Substitutions in a nanobody against a nucleoside 2-deoxyribosyltransferase

An arginine ends the chain of the nucleoside 2-deoxyribosyltransferase from Candidatus Pacearchaeota, and it marks one edge of the site this nanobody (VHH) is modelled to cover. The structures and outcomes described here are all predictions, with no measured affinities behind them.

Target sequence: MKIQLAYKFTGENKEELQEILQKVIELLRDKGHETYAPIFDFSYEGKTKEEIYTGTLDKLDESDAMFVLIRGEEKSEGMLVELGYAIAKKKKIILAIKKGIESRTRYYAQIIIEFRDIPDMLNKLKKLEIR

Starting nanobody: QVQLVESGGGLVQAGGSLRLSCTASGYLISRNDMAWYRQAPGKERELVAAILLDGSTVYADSVKGRFTISRDNTKNTVSLQMDSLKPEDTAVYYCNAGKIVVGGGSANNFWGQGTQVTVSS

Computed backbone of the complex, before any changes:
Amino acid sequence: MKIQLAYKFTGENKEELQEILQKVIELLRDKGHETYAPIFDFSYEGKTKEEIYTGTLDKLDESDAMFVLIRGEEKSEGMLVELGYAIAKKKKIILAIKKGIESRTRYYAQIIIEFRDIPDMLNKLKKLEIR
Amino acid sequence: QVQLVESGGGLVQAGGSLRLSCTASGYLISRNDMAWYRQAPGKERELVAAILLDGSTVYADSVKGRFTISRDNTKNTVSLQMDSLKPEDTAVYYCNAGKIVVGGGSANNFWGQGTQVTVSS
């Protein structure tokens, strides 16, 4: 599958987030999936803000699924807009969400990976085959 | 009143096959994702296989290539064909209707009572 990653970026520790997402990407690619994550794959060069924000939706149009990471209670406007788009386009939504977080996003996901911590999330993802 | 009733469990030798069946009453399986979970003694309940509304499937890595989930909306039945069984597959197997949750499923889903599968060496 072609899988686009979605996550809260604003207010997060960038290095920590990149480390987590890189491990997720490696696991997904090891299982034969293609991945797109704006934090690694998006080029801002020569683009307006409108082109940047709509460009992520163009990549989502090309995708089969969206992998959503929720580690905390704080909401991300960008992630939620992308999720709404994915719902409307009937993309498969895989939600990795920390145990105990209440979120309406749980109701829109087809597959939920509920985790205690990041090592637990990665272990569960590693043991899962999605076709 | 929603009920999911599993059948087809039992004792089988390693390398053998079993077919689990889950029939729903009071609920149309065409309305939701369907799954099989299993729980071995002393272990947490785990997702084994799921079949989503769009026809896509999910398998635990440990059963890939050996187990096949299928659904029959006309019979309101979901099945799990289990081939090349190993002693490690010994568990109670539960039919589930609802959100697919890795790590034991959701209490808010509909669950069957479970069927025992025992694989002897």
């Amino acid at each position: 599958m072609k899988i686009q990653l979605a996550y809260k970026f604003t207010g997060e520790n960038k290095e920590e987030l990149q480390e987590i997402l890189q491990k997720v990407i490696e696991l997904l690619r090891d299982k034969g999936h293609e991945t797109y994550a704006p934090i690694f794959d998006f080029s801002y060069e020569g683009k307006t803000k409108e082109e940047i924000y709509t460009g992520t939706l163009d990549k989502l149009d090309e995708s089969d699924a969206m992998f959503v990471l929720i580690r905390g209670e704080e909401k991300s406007e960008g992630m939620l807009v992308e999720l709404g788009y994915a719902i409307a386009k009937k993309k498969k939504i895989i939600l990795a969400i920390k145990k105990g977080i209440e979120s309406r996003t749980r109701y829109y996901a087809q597959i939920i990976i509920e985790f205690r911590d990041i090592p637990d999330m990665l272990n569960k993802l590693k043991k899962l085959e999605i076709r | 009143q929603v009920q999911l009733v599993e059948s087809g469990g039992g004792l089988v030798q390693a390398g053998g096959s079993l077919r689990l069946s889950c029939t729903a009453s009071g609920y149309l399986i065409s309305r939701n994702d369907m799954a099989w979970y299993r729980q071995a003694p002393g272990k947490e309940r785990e997702l084994v296989a799921a079949i989503l509304l769009d026809g896509s499937t999910v398998y635990a890595d440990s059963v890939k290539g050996r187990f096949t989930i299928s659904r029959d909306n006309t019979k309101n039945t979901v099945s799990l064909q289990m081939d090349s069984l190993k002693p490690e597959d010994t568990a109670v197997y539960y039919c589930n209707a609802g959100k697919i949750v890795v790590g034991g499923g959701s209490a808010n889903n509909f669950w069957g009572q479970g069927t025992q599968v025992t694989v002897s060496s």

Residues are numbered sequentially along each chain, not by an antibody scheme. At the start, the binder's CDR2 loop makes backbone hydrogen bonds with that arginine, target R131, and with target E129, while CDR3 pairs with the target strand at I112. Each trial makes one substitution in the parent, the best design so far.

Trial 1 makes D33Y in CDR1, where the aspartate only grazes target Q110. The predicted effect is strongly negative. The variant cannot be placed on the target with confidence, so its contacts are unknown, though a bulky ring may simply not fit here.

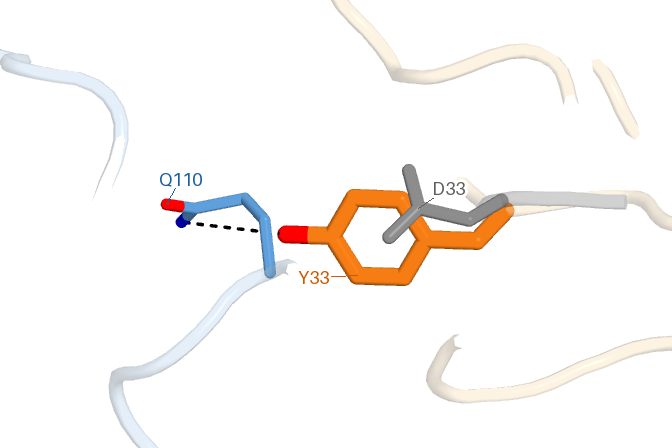
D33Y beside target Q110, with the old side chain in gray, the new one in orange and the target in blue. Only one of the repeated predictions is pictured each time, with dashes for its possible hydrogen bonds; the text goes by what most predictions agree on, which may be fewer bonds.

Trial 2 tests V102F in CDR3. The valine forms a backbone hydrogen bond with target I112 and rests against target I113, K124 and L128. Computed binding goes down sharply, and no reliable bound arrangement emerges. The space among those side chains probably suits a small hydrophobic group, and a phenyl ring could pry the paired backbones apart.

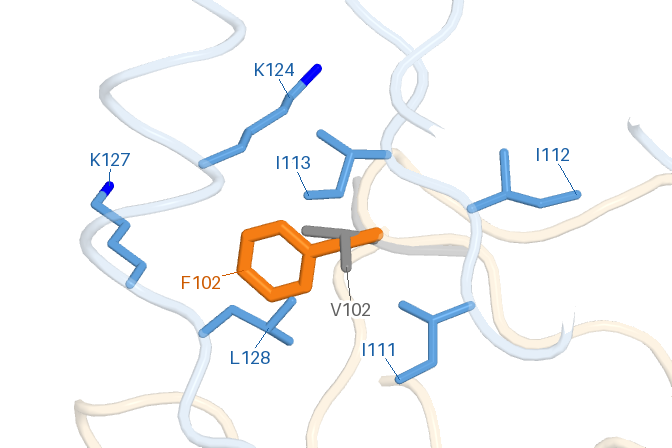
V102F among target I111, I112, I113, K124, K127 and L128.

In trial 3, D54N replaces the CDR2 aspartate that forms a salt bridge with target K92. It is predicted to be very harmful, leaving the binder's position uncertain. Asparagine has nearly the same shape but is neutral, which suggests that the negative charge matters.

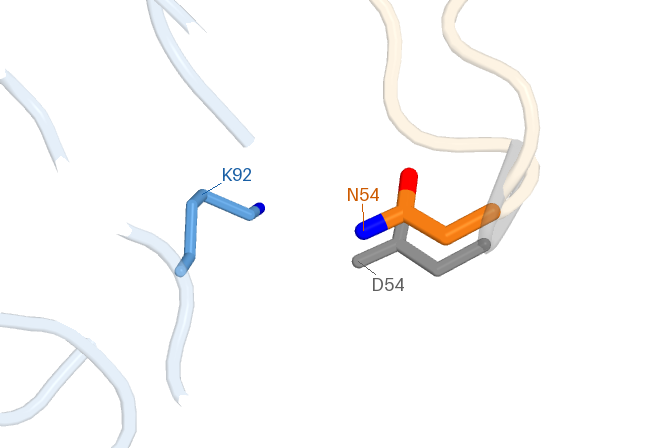
D54N next to target K92.

Trial 4 introduces S106Y at a CDR3 serine with no lasting target contact. The substitution is computed to be favorable and joins the parent. The tyrosine has no steady partner in this model either, but new backbone hydrogen bonds link binder I100 to target Q110 and binder V102 to target E114. Meanwhile, binder V58 and K99 stop packing against target I111 and A109, respectively. The benefit may be indirect, with the loop settling into longer strand pairing.

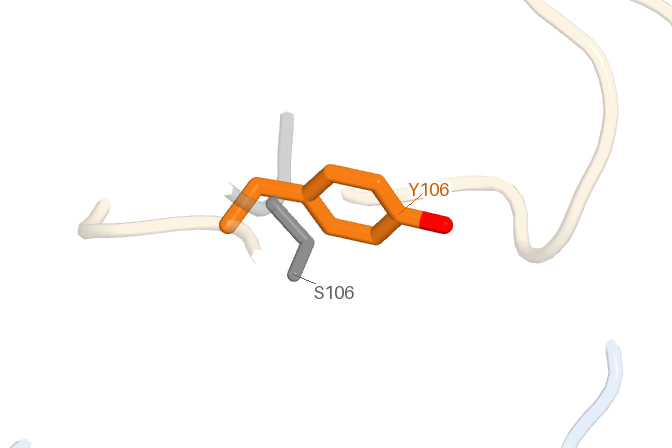
S106Y, with no target residue near enough to be drawn.

Trial 5 makes L52M in CDR2, where the parent's leucine lies against target K92, Q110 and I111. Computed binding goes up, and the substitution is carried forward. Methionine touches the same residues, so the contacts do not explain the gain. Its flexible, unbranched chain may fit that surface more comfortably.

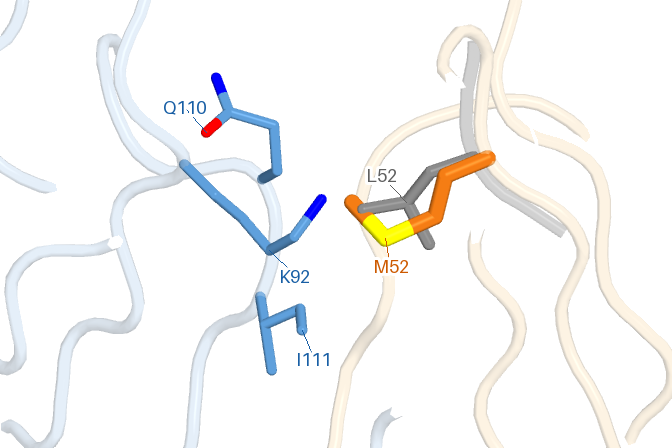
L52M with target K92, Q110 and I111.

Trial 6 tries N108T in CDR3, at an asparagine with no persistent hold on the target. The variant is expected to be a weaker binder and is set aside. Threonine finds no partner, and binder M52 loses its packing with target Q110. Binder Y106, which in the current parent leans on target Y107, loses that contact too. The branched threonine may change how the loop presents its neighbors.

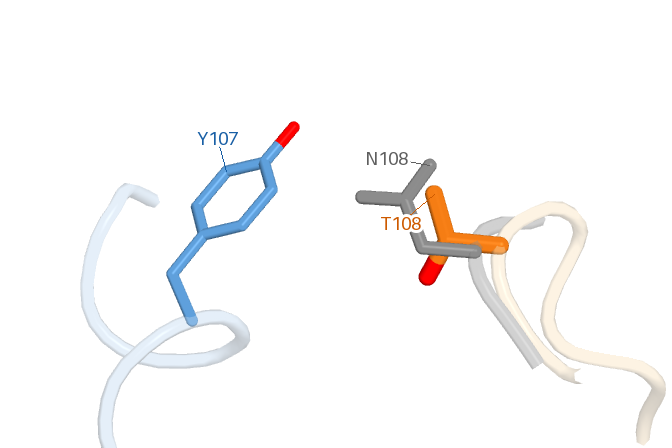
N108T near target Y107.

Trial 7 puts G104L into CDR3, where the glycine just brushes target E114. This is computed to be highly unfavorable, and no trustworthy complex results. Glycine takes little room and allows backbone angles that leucine resists, so either crowding or loop strain could be responsible.

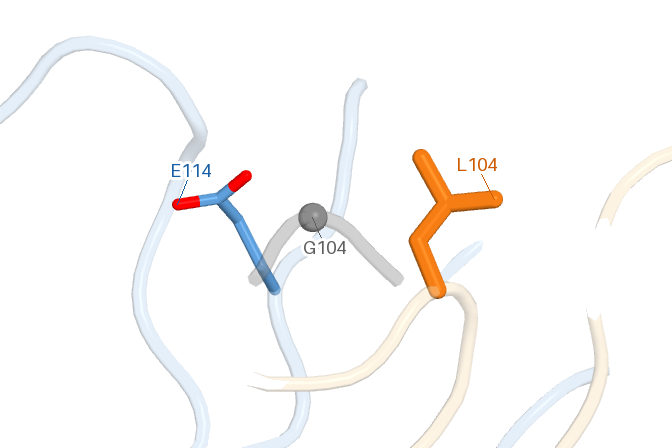
G104L near target E114, with the variant laid onto the parent's pose.

Trial 8 is Y59W in CDR2, at a tyrosine whose backbone hydrogen-bonds to that of target E129. It is predicted to be helpful and enters the parent alongside S106Y and L52M. Tryptophan keeps the backbone bond and adds packing against target R131. A broad aromatic face is a good partner for arginine's flat, positive end, which plausibly accounts for the gain.

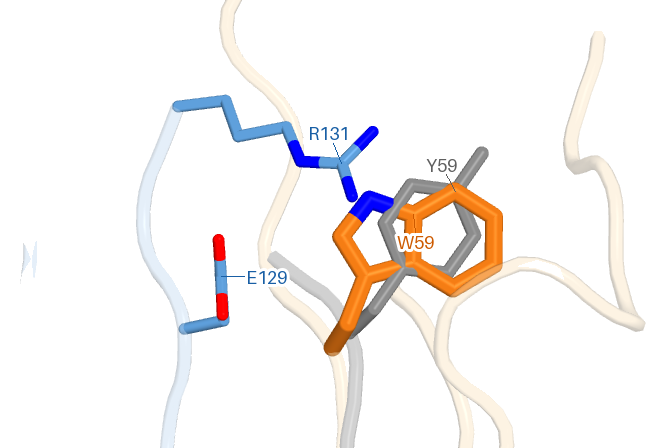
Y59W with target E129 and R131.

Trial 9 makes D54T, again replacing the aspartate paired with target K92. The predicted effect is negative. Threonine makes no stable contact, and a new hydrogen bond from binder S56 to the backbone of target R131 does not make up the difference. The penalty is smaller than for asparagine, but both neutral replacements point to the value of the salt bridge.

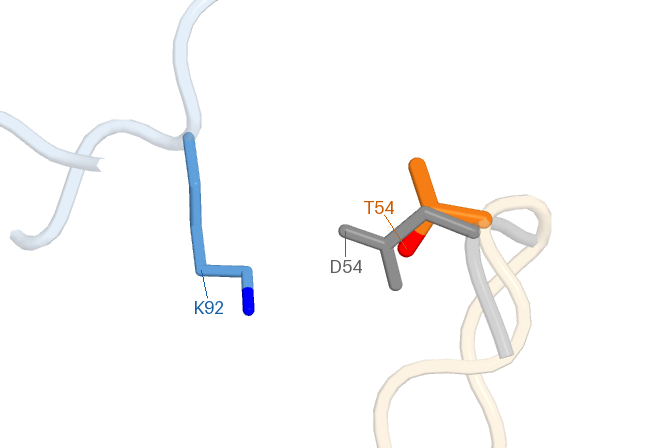
D54T next to target K92.

In trial 10, Y106E replaces the CDR3 tyrosine resting on target Y107. Computed binding falls steeply. Glutamate engages nothing steadily, binder M52 comes away from target K92, and binder V102 loses its backbone bond to target E114, although binder V101 gains packing with target I112. A charged group seems a poor stand-in for a ring against another ring.

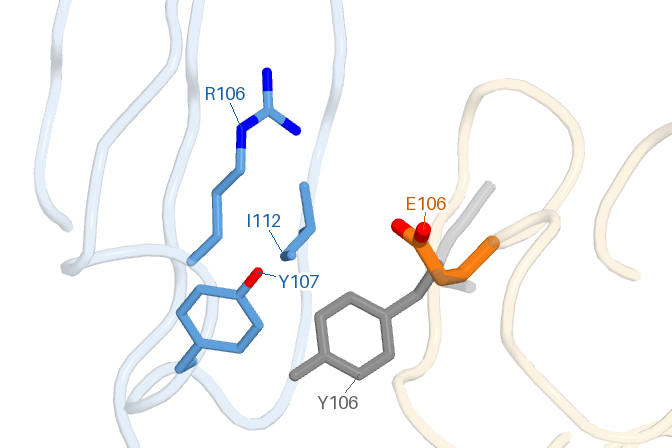
Y106E with target R106, Y107 and I112.

Trial 11, Y106S, returns that same tyrosine, the partner of target Y107, to the starting serine. The variant is expected to be a much weaker binder. Serine has no steady contact, and again binder M52 leaves target K92 while binder V101 meets target I112. Since serine is neutral, the missing ring is a likelier common cause than glutamate's charge.

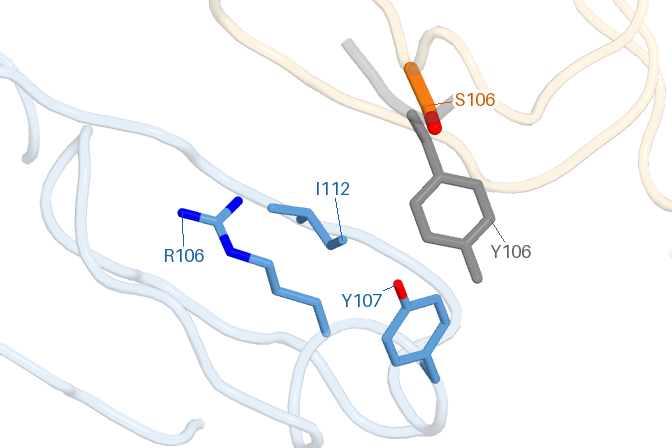
Y106S with target R106, Y107 and I112.

Trial 12 tests S56N in CDR2, where the serine hydrogen-bonds to target K92. It is predicted to be harmless but no real improvement, so the parent keeps serine. Asparagine retains that bond, packs against target K92 and R131, and hydrogen-bonds to the latter's backbone. Extra polar contacts may only repay the cost of displacing water and fixing a longer side chain in place.

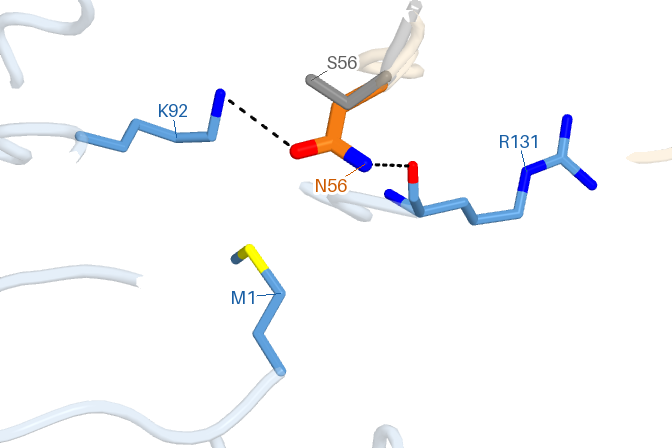
S56N with target M1, K92 and R131.

Trial 13 makes I100F in CDR3. The isoleucine pairs its backbone with target Q110 and I112 and sets its side chain against target I111. The predicted effect is severely negative. The binder shifts, and phenylalanine holds no lasting contact. Binder M52 parts from target K92 and Q110, and binder S56 loses its bond to K92. New contacts from binder T57 to target E129 and binder V101 to target I112 do not compensate. The ring is probably too large to sit within the strand pairing.

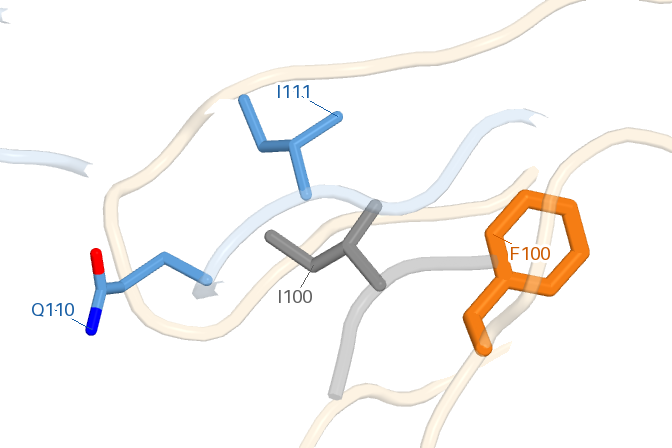
I100F with target Q110 and I111.

Trial 14, Y106L, puts leucine in place of the tyrosine that meets target Y107. Computed binding goes down. Leucine settles against target I112 instead, and binder V58 regains contact with target I111. Hydrophobic bulk appears to replace only part of what the aromatic ring supplies.

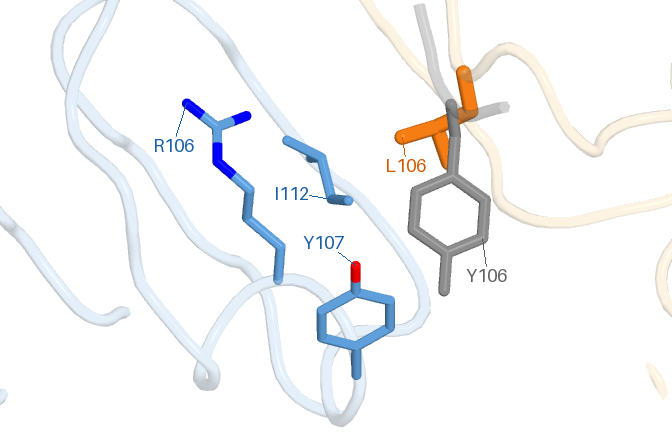
Y106L with target R106, Y107 and I112.

Trial 15 introduces N108Y at the CDR3 asparagine, which in this parent lightly touches target Y107. It is computed to be unfavorable. The new ring packs against target R106 and Y107, but binder Y106 loses target Y107 and binder V102 loses target I113. As with threonine here, the substitution seems to unsettle neighboring contacts, and these may be worth more than the ones it adds.

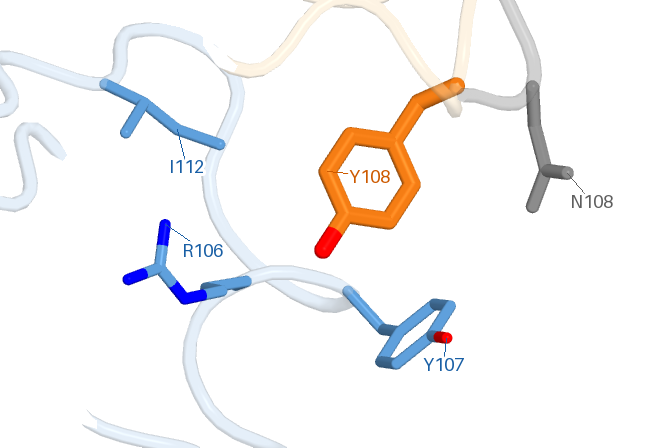
N108Y with target R106, Y107 and I112.

Trial 16 makes Y106T, exchanging the ring that lies on target Y107 for a short, branched side chain. It is predicted to be harmful. Threonine forms no steady contact. Every replacement of this tyrosine gives up the packing on target Y107, the likely shared cause, though the contacts do not clearly explain why threonine costs less than serine.

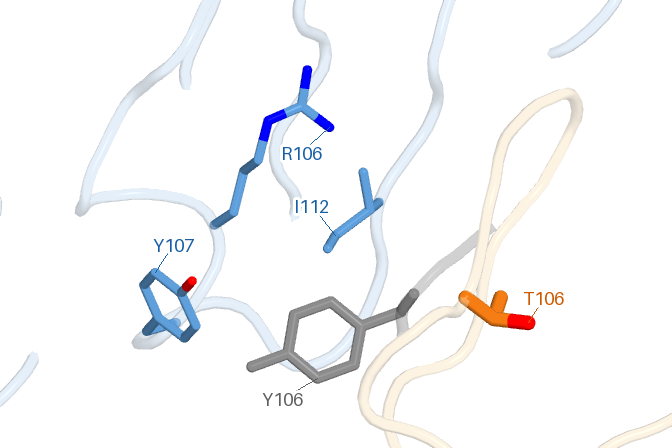
Y106T with target R106, Y107 and I112.

The best design overall is the parent from trial 8, carrying L52M, Y59W and S106Y. It is expected to be a much stronger binder than the starting nanobody, and its interface is modelled with confidence.

Final nanobody: QVQLVESGGGLVQAGGSLRLSCTASGYLISRNDMAWYRQAPGKERELVAAIMLDGSTVWADSVKGRFTISRDNTKNTVSLQMDSLKPEDTAVYYCNAGKIVVGGGYANNFWGQGTQVTVSS

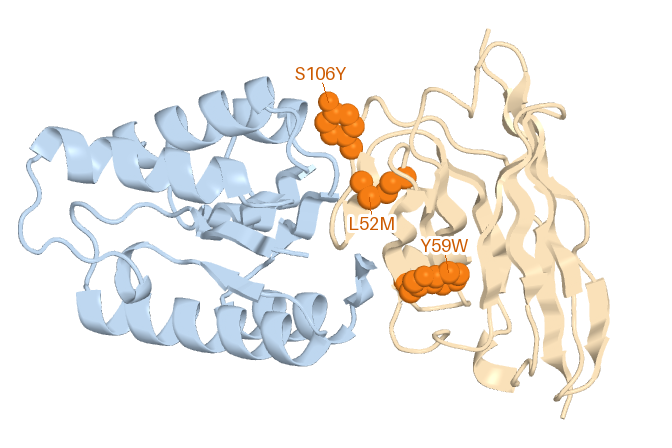
The whole final complex, with the target in pale blue, the binder in pale orange and the side chains that differ from the start as orange spheres.

The predictions favor a binder that pairs its backbone with the target's strands: binder T57 and W59 with target R131 and E129, and binder I100 and V102 with target Q110, I112 and E114. Around this pairing, binder K99 hydrogen-bonds to the backbone of target Y107 and A109, and framework residues D61 and K64 form salt bridges with target K31 and E129, although no trial tests these positions.

Among binder side chains, the predictions favor a flexible methionine at 52, a negative charge at 54 facing target K92, a broad aromatic at 59 against target R131, and tyrosine at 106 against target Y107. Position 56 accepts serine or asparagine. They also favor keeping the branched aliphatic residues at 100 and 102, glycine at 104 and asparagine at 108. The changes to avoid are neutralizing 54, removing the ring at 106, and adding bulk at 33, 100, 102 or 104.